The target is an RNA 2',3'-cyclic phosphodiesterase from Pseudonocardiaceae.

Target sequence: MRLFAAVVPPPRVAEHLAAALDRYRSGDTSLRWTRVESWHLTLAFYGSCTEAQAEERGAWLRERLRGHGPVRLRLAGAGRFRGVLWAGVDGDADALHAIARAAGAEDERVVKEARRWHPHLTLARWRASRPPRVVSRVVDGLADYRGPEWVAEEVVLLNSELHPAGARYTAQARCPLTSSRPPID

Starting minibinder sequence: GWNEFLDAIEGDSAKQLLDTYLYVNERAETDDDWAVVDIVYMLLLQKLFQDEIDSAEVLKDDQ

A model of the two together, with the target as the first chain:
Amino acid sequence: MRLFAAVVPPPRVAEHLAAALDRYRSGDTSLRWTRVESWHLTLAFYGSCTEAQAEERGAWLRERLRGHGPVRLRLAGAGRFRGVLWAGVDGDADALHAIARAAGAEDERVVKEARRWHPHLTLARWRASRPPRVVSRVVDGLADYRGPEWVAEEVVLLNSELHPAGARYTAQARCPLTSSRPPID
Amino acid sequence: GWNEFLDAIEGDSAKQLLDTYLYVNERAETDDDWAVVDIVYMLLLQKLFQDEIDSAEVLKDDQ
Repeated sequence: MRLFAAVVPPPRVAEHLAAALDRYRSGDTSLRWTRVESWHLTLAFYGSCTEAQAEERGAWLRERLRGHGPVRLRLAGAGRFRGVLWAGVDGDADALHAIARAAGAEDERVVKEARRWHPHLTLARWRASRPPRVVSRVVDGLADYRGPEWVAEEVVLLNSELHPAGARYTAQARCPLTSSRPPID
Repeated sequence: GWNEFLDAIEGDSAKQLLDTYLYVNERAETDDDWAVVDIVYMLLLQKLFQDEIDSAEVLKDDQ
């Protein structure tokens, strides 16, 4: 199994962005569009593990997230990186960064040589040597896109499996963002 | 297979992962190949600074 921690936008938020993308996606064969049902914001990627290690990671992640409350988020803007088209994220950026760090982002004990975490949501892929014109159209067309706000109330521990039809994501654990810790006096 | 390959590169440097990413991205044909590209991308992204990502966005993809 290969595990990662993610925030998943609710269907209404995802569908709002999907509708804004429809003019670019409809009839396009030049990009590999990520299925809307697979859209997520990766917080940290843990890599290969056994089932026992996955249970340990789930318990670890729940504990790391204790005291972190729900986070206000919004999908906003678009960008690209060598064969990847992505949507940006805004909202409570400090709180989002804090839950990413709690999940192990930027932590060399979790990710060897970890660097600064950057929130994004992958929309599509292409061969980096052959960029389709639609990529620039999406980046420019979504520069001012601001979706509906939502409140992220959980982090999901996902398993990424290779499958003949593409990557398959299954939830291994759901970790609430409840701020259940007592206040420090 | 792909799983063994992915296991072998998990500890690689950002430079090695970028080279691997571009290699697998150029050769991807099946949905399985593109799932490998996605995993290598997730490994790579954890090791990039924001300015390295922004610099990659200045690379031309409009031809």

All structures and binding changes described here come from a computational model that evaluates predicted interfaces, not from measurements.

The first swap, E57D, is predicted to make binding no different. In helix 4 of the binder, Glu57 rests against the target's Arg80, and the shorter aspartate keeps both that contact and the negative charge. The starting design remains the parent sequence, the best so far and the basis for the next swap.

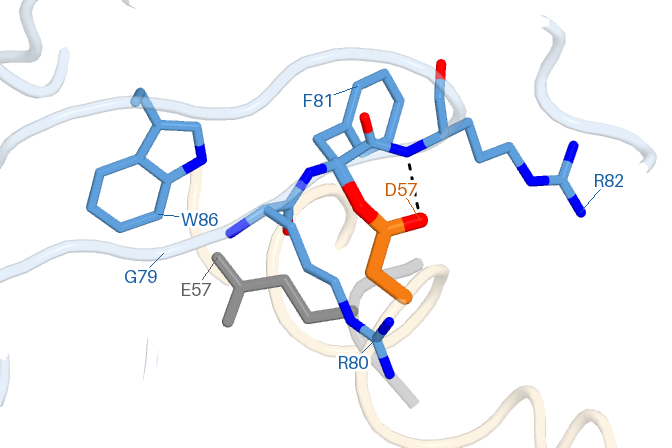
E57D beside target Arg80, Phe81 and Arg82, with the old side chain gray, the new one orange and target residues blue. Throughout, dashed lines are the polar contacts of just the one model drawn; the text follows the consensus of the predictions, so the two can differ.

The E26L variant's affinity is estimated to be lower than that of the parent sequence. Glu26, in binder helix 2, hydrogen-bonds to target Ser129 and, through its backbone, to target Arg127. Leucine keeps the backbone bond but has no polar group to offer the serine. That loss may explain the decline, although the bond from binder Asp38 to target Tyr169 also disappears.

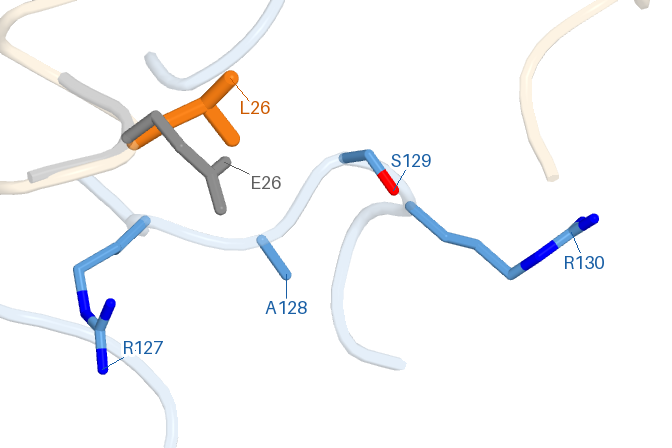
E26L with target Arg127, Ala128 and Ser129.

D62N is flagged as probably neutral for predicted affinity. The position lies in the binder's tail, where neither aspartate nor asparagine makes lasting contact with the target, so the charge appears to matter little.

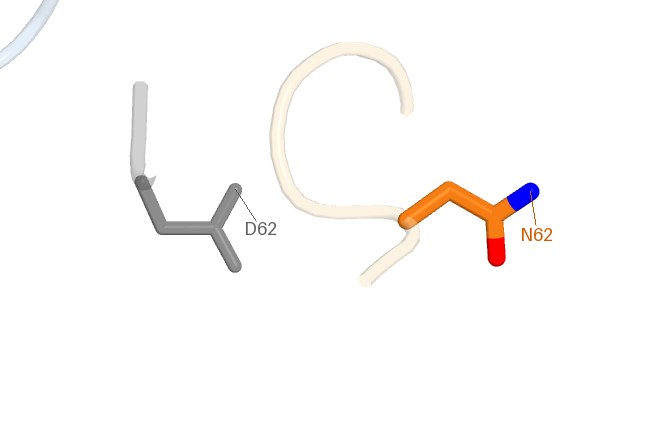
D62N, with the old binder overlaid on the new pose and no target residue near enough to draw.

Modelled binding by the N25E variant trails that of the parent sequence by a wide margin. Asn25, in binder helix 2, hydrogen-bonds to the backbone of target Trp126 and Ala128 and lies against Arg127 between them. Its amide can both donate and accept hydrogen bonds, whereas the longer, charged glutamate only accepts. That mismatch is a plausible cause, but the variant cannot be placed reliably on the target.

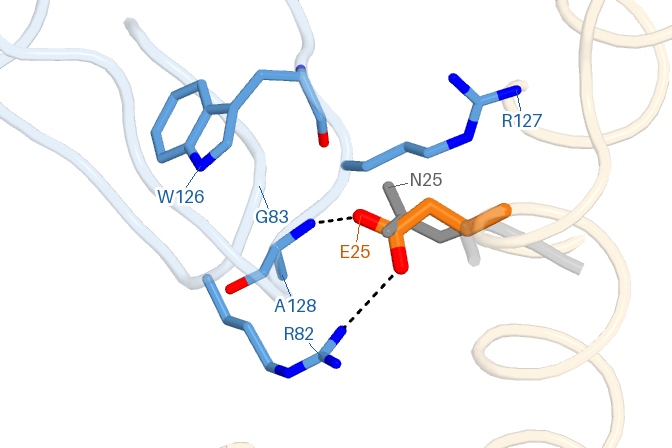
N25E with target Trp126, Arg127 and Ala128.

Predicted affinity for the V37D variant goes down sharply. Val37, in binder helix 3, only grazes target Arg125, so direct contacts do not explain the drop, and the variant yields no trustworthy complex to inspect. One possibility is that a charge in place of this hydrophobic side chain disturbs the binder's own packing.

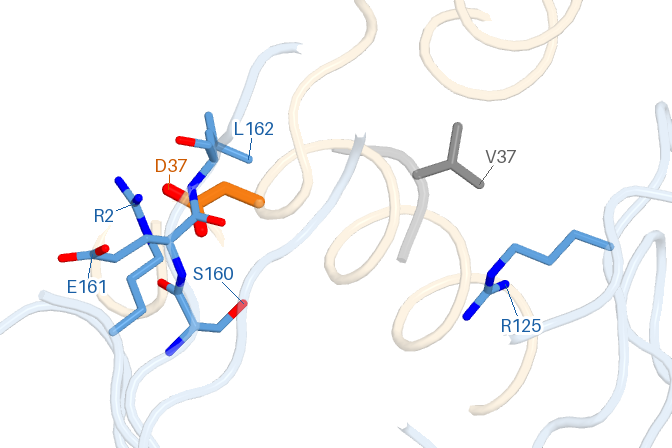
The V37D variant overlaid on the earlier pose, with target Arg2, Arg125 and Leu162.

Relative to the parent sequence, Y21H is expected to make a poorer binder. Tyr21, in binder helix 2, leans on target Arg82 and hydrogen-bonds to its backbone. Histidine keeps the bond but loses the packing. The bonds from binder Asp38 to target Tyr169 and from binder Tyr41 to target His120 also go, suggesting that the smaller ring affects how helix 3 sits.

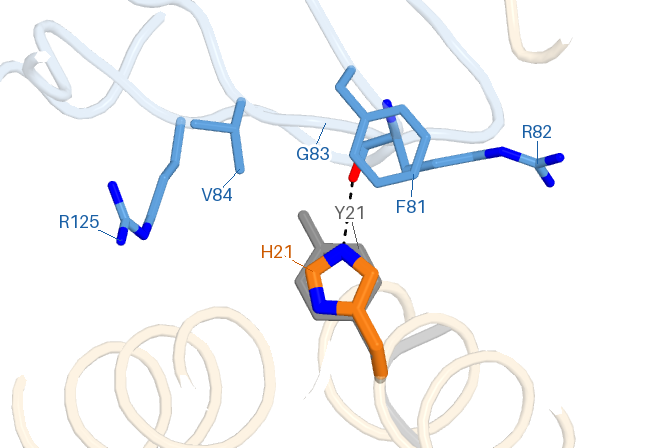
Y21H with target Phe81, Arg82 and Val84.

N25A makes predicted binding much weaker. Alanine removes the amide that links binder Asn25 to the target's backbone, and no dependable bound arrangement emerges. Since a small neutral residue and a longer acidic one both fare badly, asparagine's particular hydrogen bonds are probably what counts.

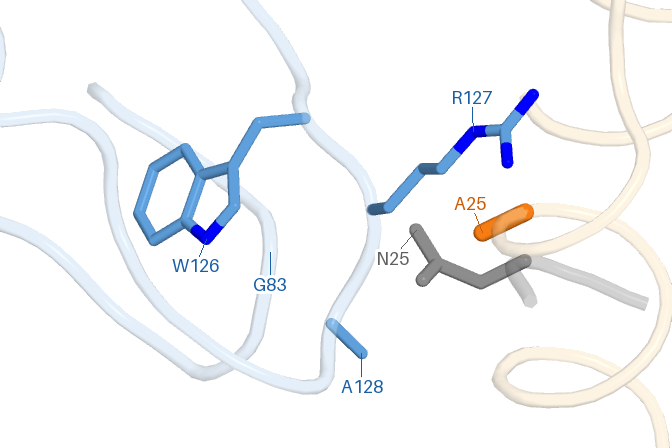
N25A with target Gly83, Trp126, Arg127 and Ala128.

The Y21E variant's affinity is estimated to be far below that of the parent sequence. An acid near target Arg82 might look attractive, but binder Tyr21 engages that residue through packing and a bond to its backbone, neither of which calls for a charge. The variant's position on the target is uncertain. Its steeper fall compared with histidine suggests that an aromatic ring is valuable here.

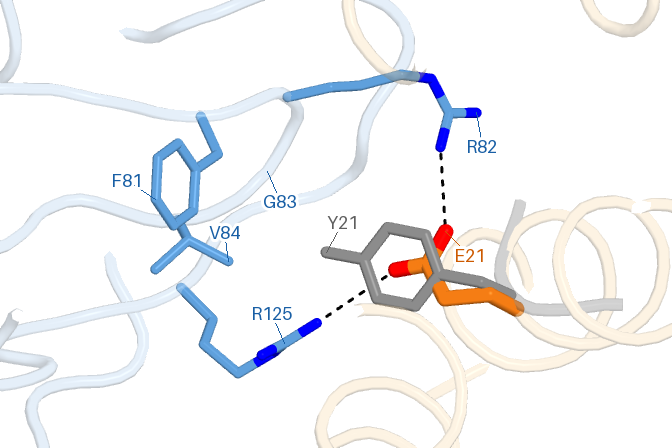
Y21E with target Arg82, Gly83 and Val84.

Q63E registers as likely to leave computed affinity unchanged. The binder's terminal residue has no persistent partner on the target as either glutamine or glutamate, so the added charge presumably finds nothing to pair with.

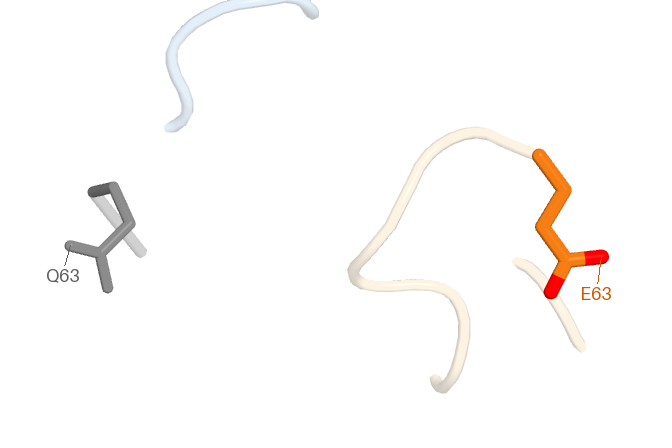
Q63E, with the old binder overlaid on the new pose and no target residue within drawing range.

Predicted binding by the D7S variant resembles that of the parent sequence. Asp7, in binder helix 1, forms a salt bridge with target Arg2 and a hydrogen bond with target Ser48. Serine's hydroxyl hydrogen-bonds to both, so the charge seems dispensable.

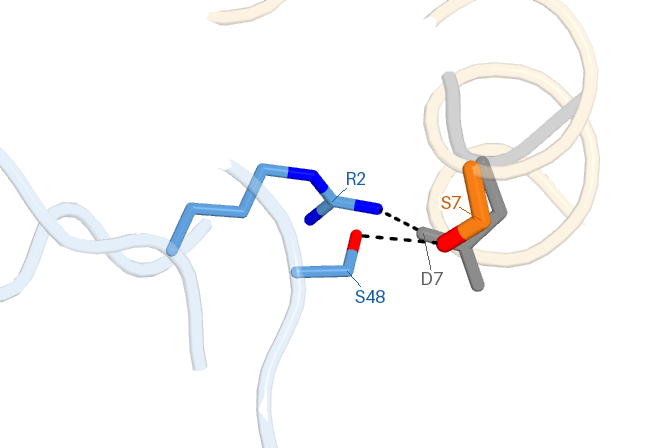
D7S with target Arg2 and Ser48.

Predicted affinity for the Y41H variant goes down. From binder helix 3, Tyr41 nestles among target Phe81, Val84, His120 and Arg125, and hydrogen-bonds to His120. Histidine still touches the valine and now bonds to the arginine, but gives up target Phe81 and His120. Tyrosine's larger ring and longer reach probably fill this site better.

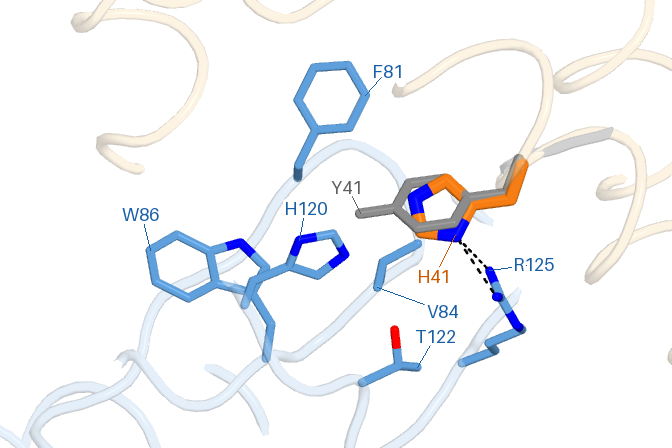
Y41H among target Phe81, Val84, His120 and Arg125.

Relative to the parent sequence, D32E makes a better binder in the model. Near the start of binder helix 3, Asp32 only brushes target Leu162, His163, Pro164 and Gly166. Glutamate has the same charge and an extra methylene, and it settles against target His163 and Pro164. The added reach may account for the gain, perhaps helped by glutamate's greater preference for helices. D32E is carried forward in the parent sequence.

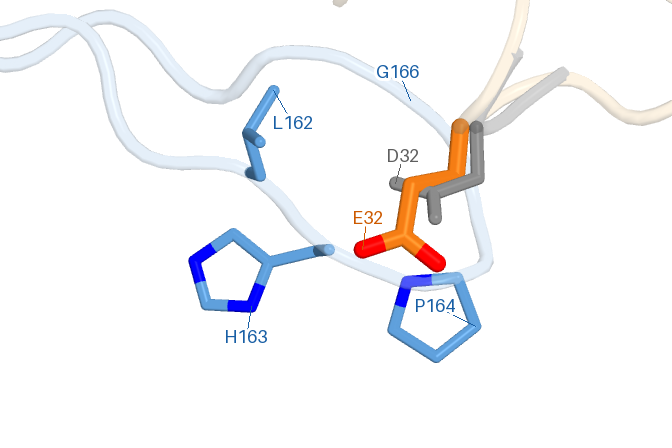
D32E with target Leu162, His163, Pro164 and Gly166.

Y21P is predicted to make binding much weaker than that of the updated parent sequence. Proline removes the aromatic ring beside target Arg82 and, lacking a backbone amide hydrogen, may also distort binder helix 2. The modelled complex is too uncertain to separate these effects.

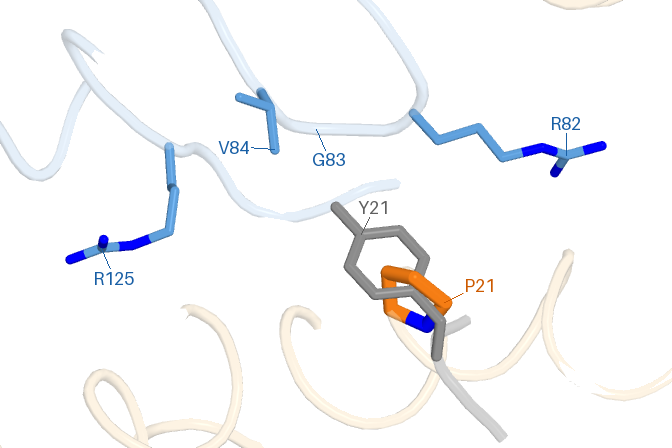
Y21P with target Arg82, Gly83 and Val84.

The Q50E variant's affinity is estimated to be close to that of the parent sequence. Gln50, at the far end of binder helix 3, touches and hydrogen-bonds to target His118, while glutamate holds no stable contact. A hydrogen bond can apparently be present in a model yet contribute little.

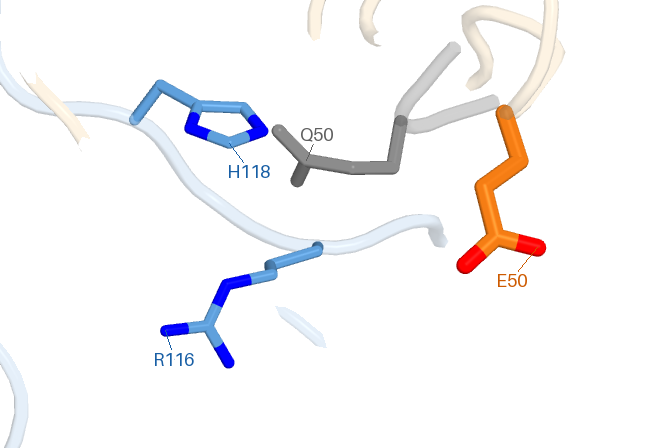
Q50E with target Arg116 and His118.

L59G is flagged as probably making no difference to predicted affinity. Leu59, in binder helix 4, only skims target Trp86 and His118, and glycine loses even that. Tolerating the removal of a whole side chain suggests that this position bears little load in the current pose.

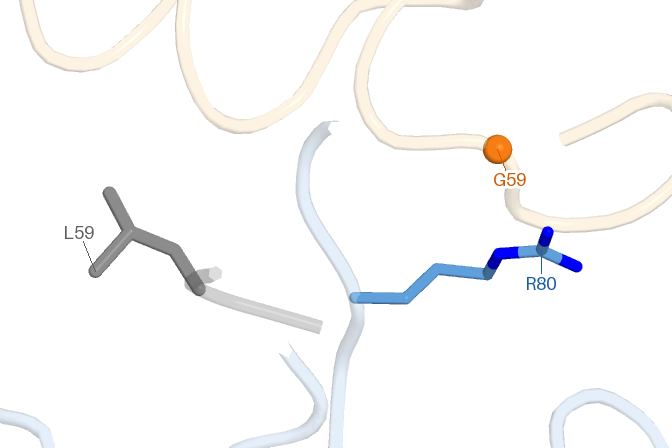
L59G near target Arg80, with the old binder overlaid on the new pose.

Computed binding by the D7E variant is on a par with that of the parent sequence. Glutamate rests against target Ser48 but keeps neither the hydrogen bond to it nor the salt bridge to target Arg2. Together with the serine step, this implies that binder position 7 is permissive.

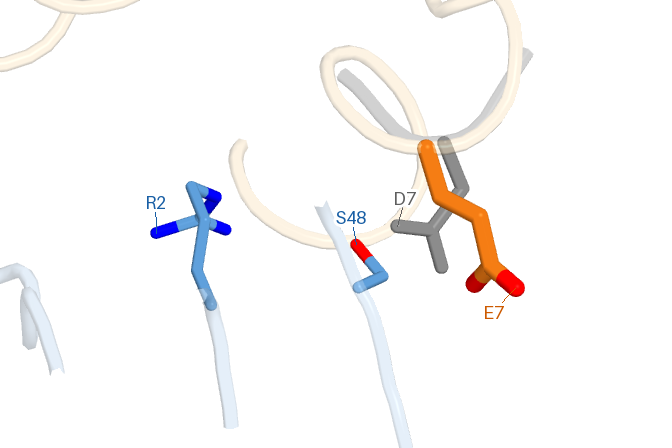
D7E with target Arg2 and Ser48.

Predicted affinity for the E52G variant goes up greatly. In the loop between binder helices 3 and 4, Glu52 has only glancing contact with target Phe81, and glycine has just as little with target Ala114, so the residue's own contacts do not explain the gain. The pose shifts, however. Binder Met42 gains packing against target Phe4, and binder Asp31 against target Arg32, while binder Tyr21 and Leu45 lose theirs against target Arg82 and His120, respectively.

Glycine allows backbone angles that other residues resist, which may let the neighbouring segments settle differently. In the new complex, binder Phe49 lies against target Ala100, Arg101 and Trp117, and binder Asp61 forms a salt bridge with target Arg80. E52G joins D32E in the parent sequence.

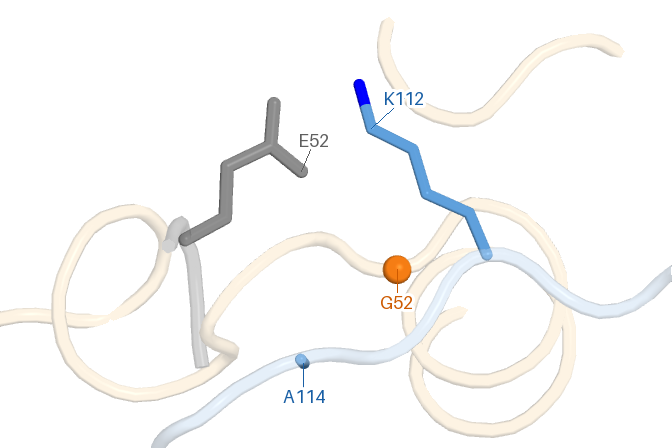
E52G near target Lys112 and Ala114, with the old binder overlaid on the new pose.

Relative to this parent sequence, R27I is expected to make an equivalent binder. Arginine and isoleucine at this position in binder helix 2 both make only marginal contact with target Arg127, which may be why such different chemistry has so little effect. The swap is not kept.

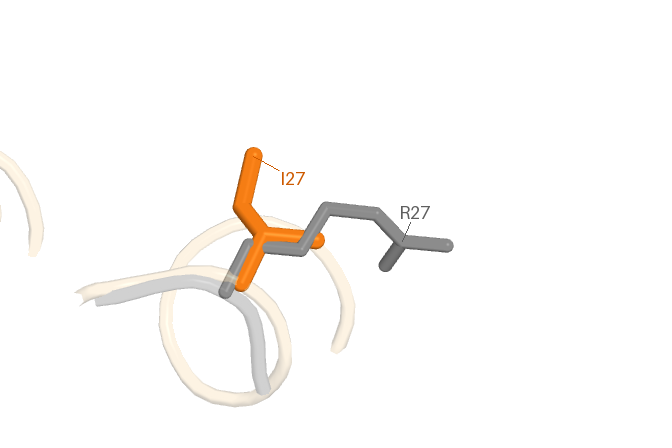
R27I, with no target residue close enough to draw.

The best design of the series carries D32E and E52G, and its predicted binding ranks far above that of the start.

Final sequence: GWNEFLDAIEGDSAKQLLDTYLYVNERAETDEDWAVVDIVYMLLLQKLFQDGIDSAEVLKDDQ

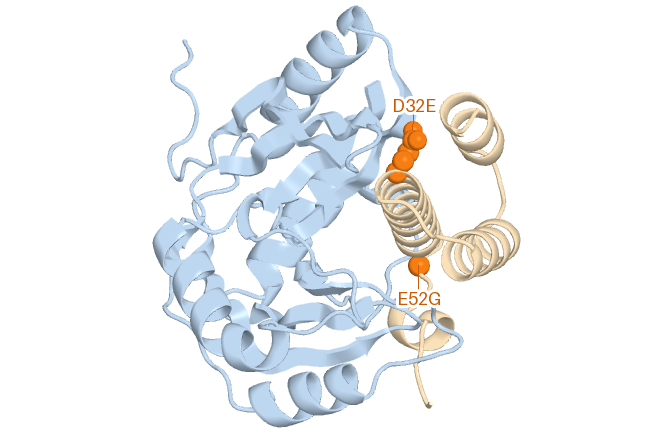
The whole final complex, with the target pale blue, the binder pale orange and the changes from the start, D32E and E52G, as orange spheres.

The predictions favor a binder whose helix 2 hydrogen-bonds to the backbone of the target's loops, with asparagine at position 25 for target Trp126 and Ala128, and tyrosine at 21 for target Arg82. On helix 3, they favor tyrosine at 41, reaching target Val84, His120 and Arg125, and glutamate over aspartate at 32, beside target His163. That helix also sets hydrophobic Ile39, Met42 and Leu43 against target Phe45, and acidic Asp31 and Asp38 against target Arg32 and Arg125, though no swap tests these. In the following loop, glycine at 52 is strongly preferred to glutamate, possibly for its backbone freedom.

The swaps to avoid, on these predictions, are those that remove the binder's amide at 25, shrink or remove its rings at 21 and 41, trade Glu26 for leucine, or put aspartate in place of Val37. Binder positions 7, 27, 50, 57, 59, 62 and 63 tolerate the swaps tried, but all except 27 are tested only before the pose shifts. That freedom may not carry over, particularly for binder Leu59, which engages target Phe81 and Arg82 in the final model.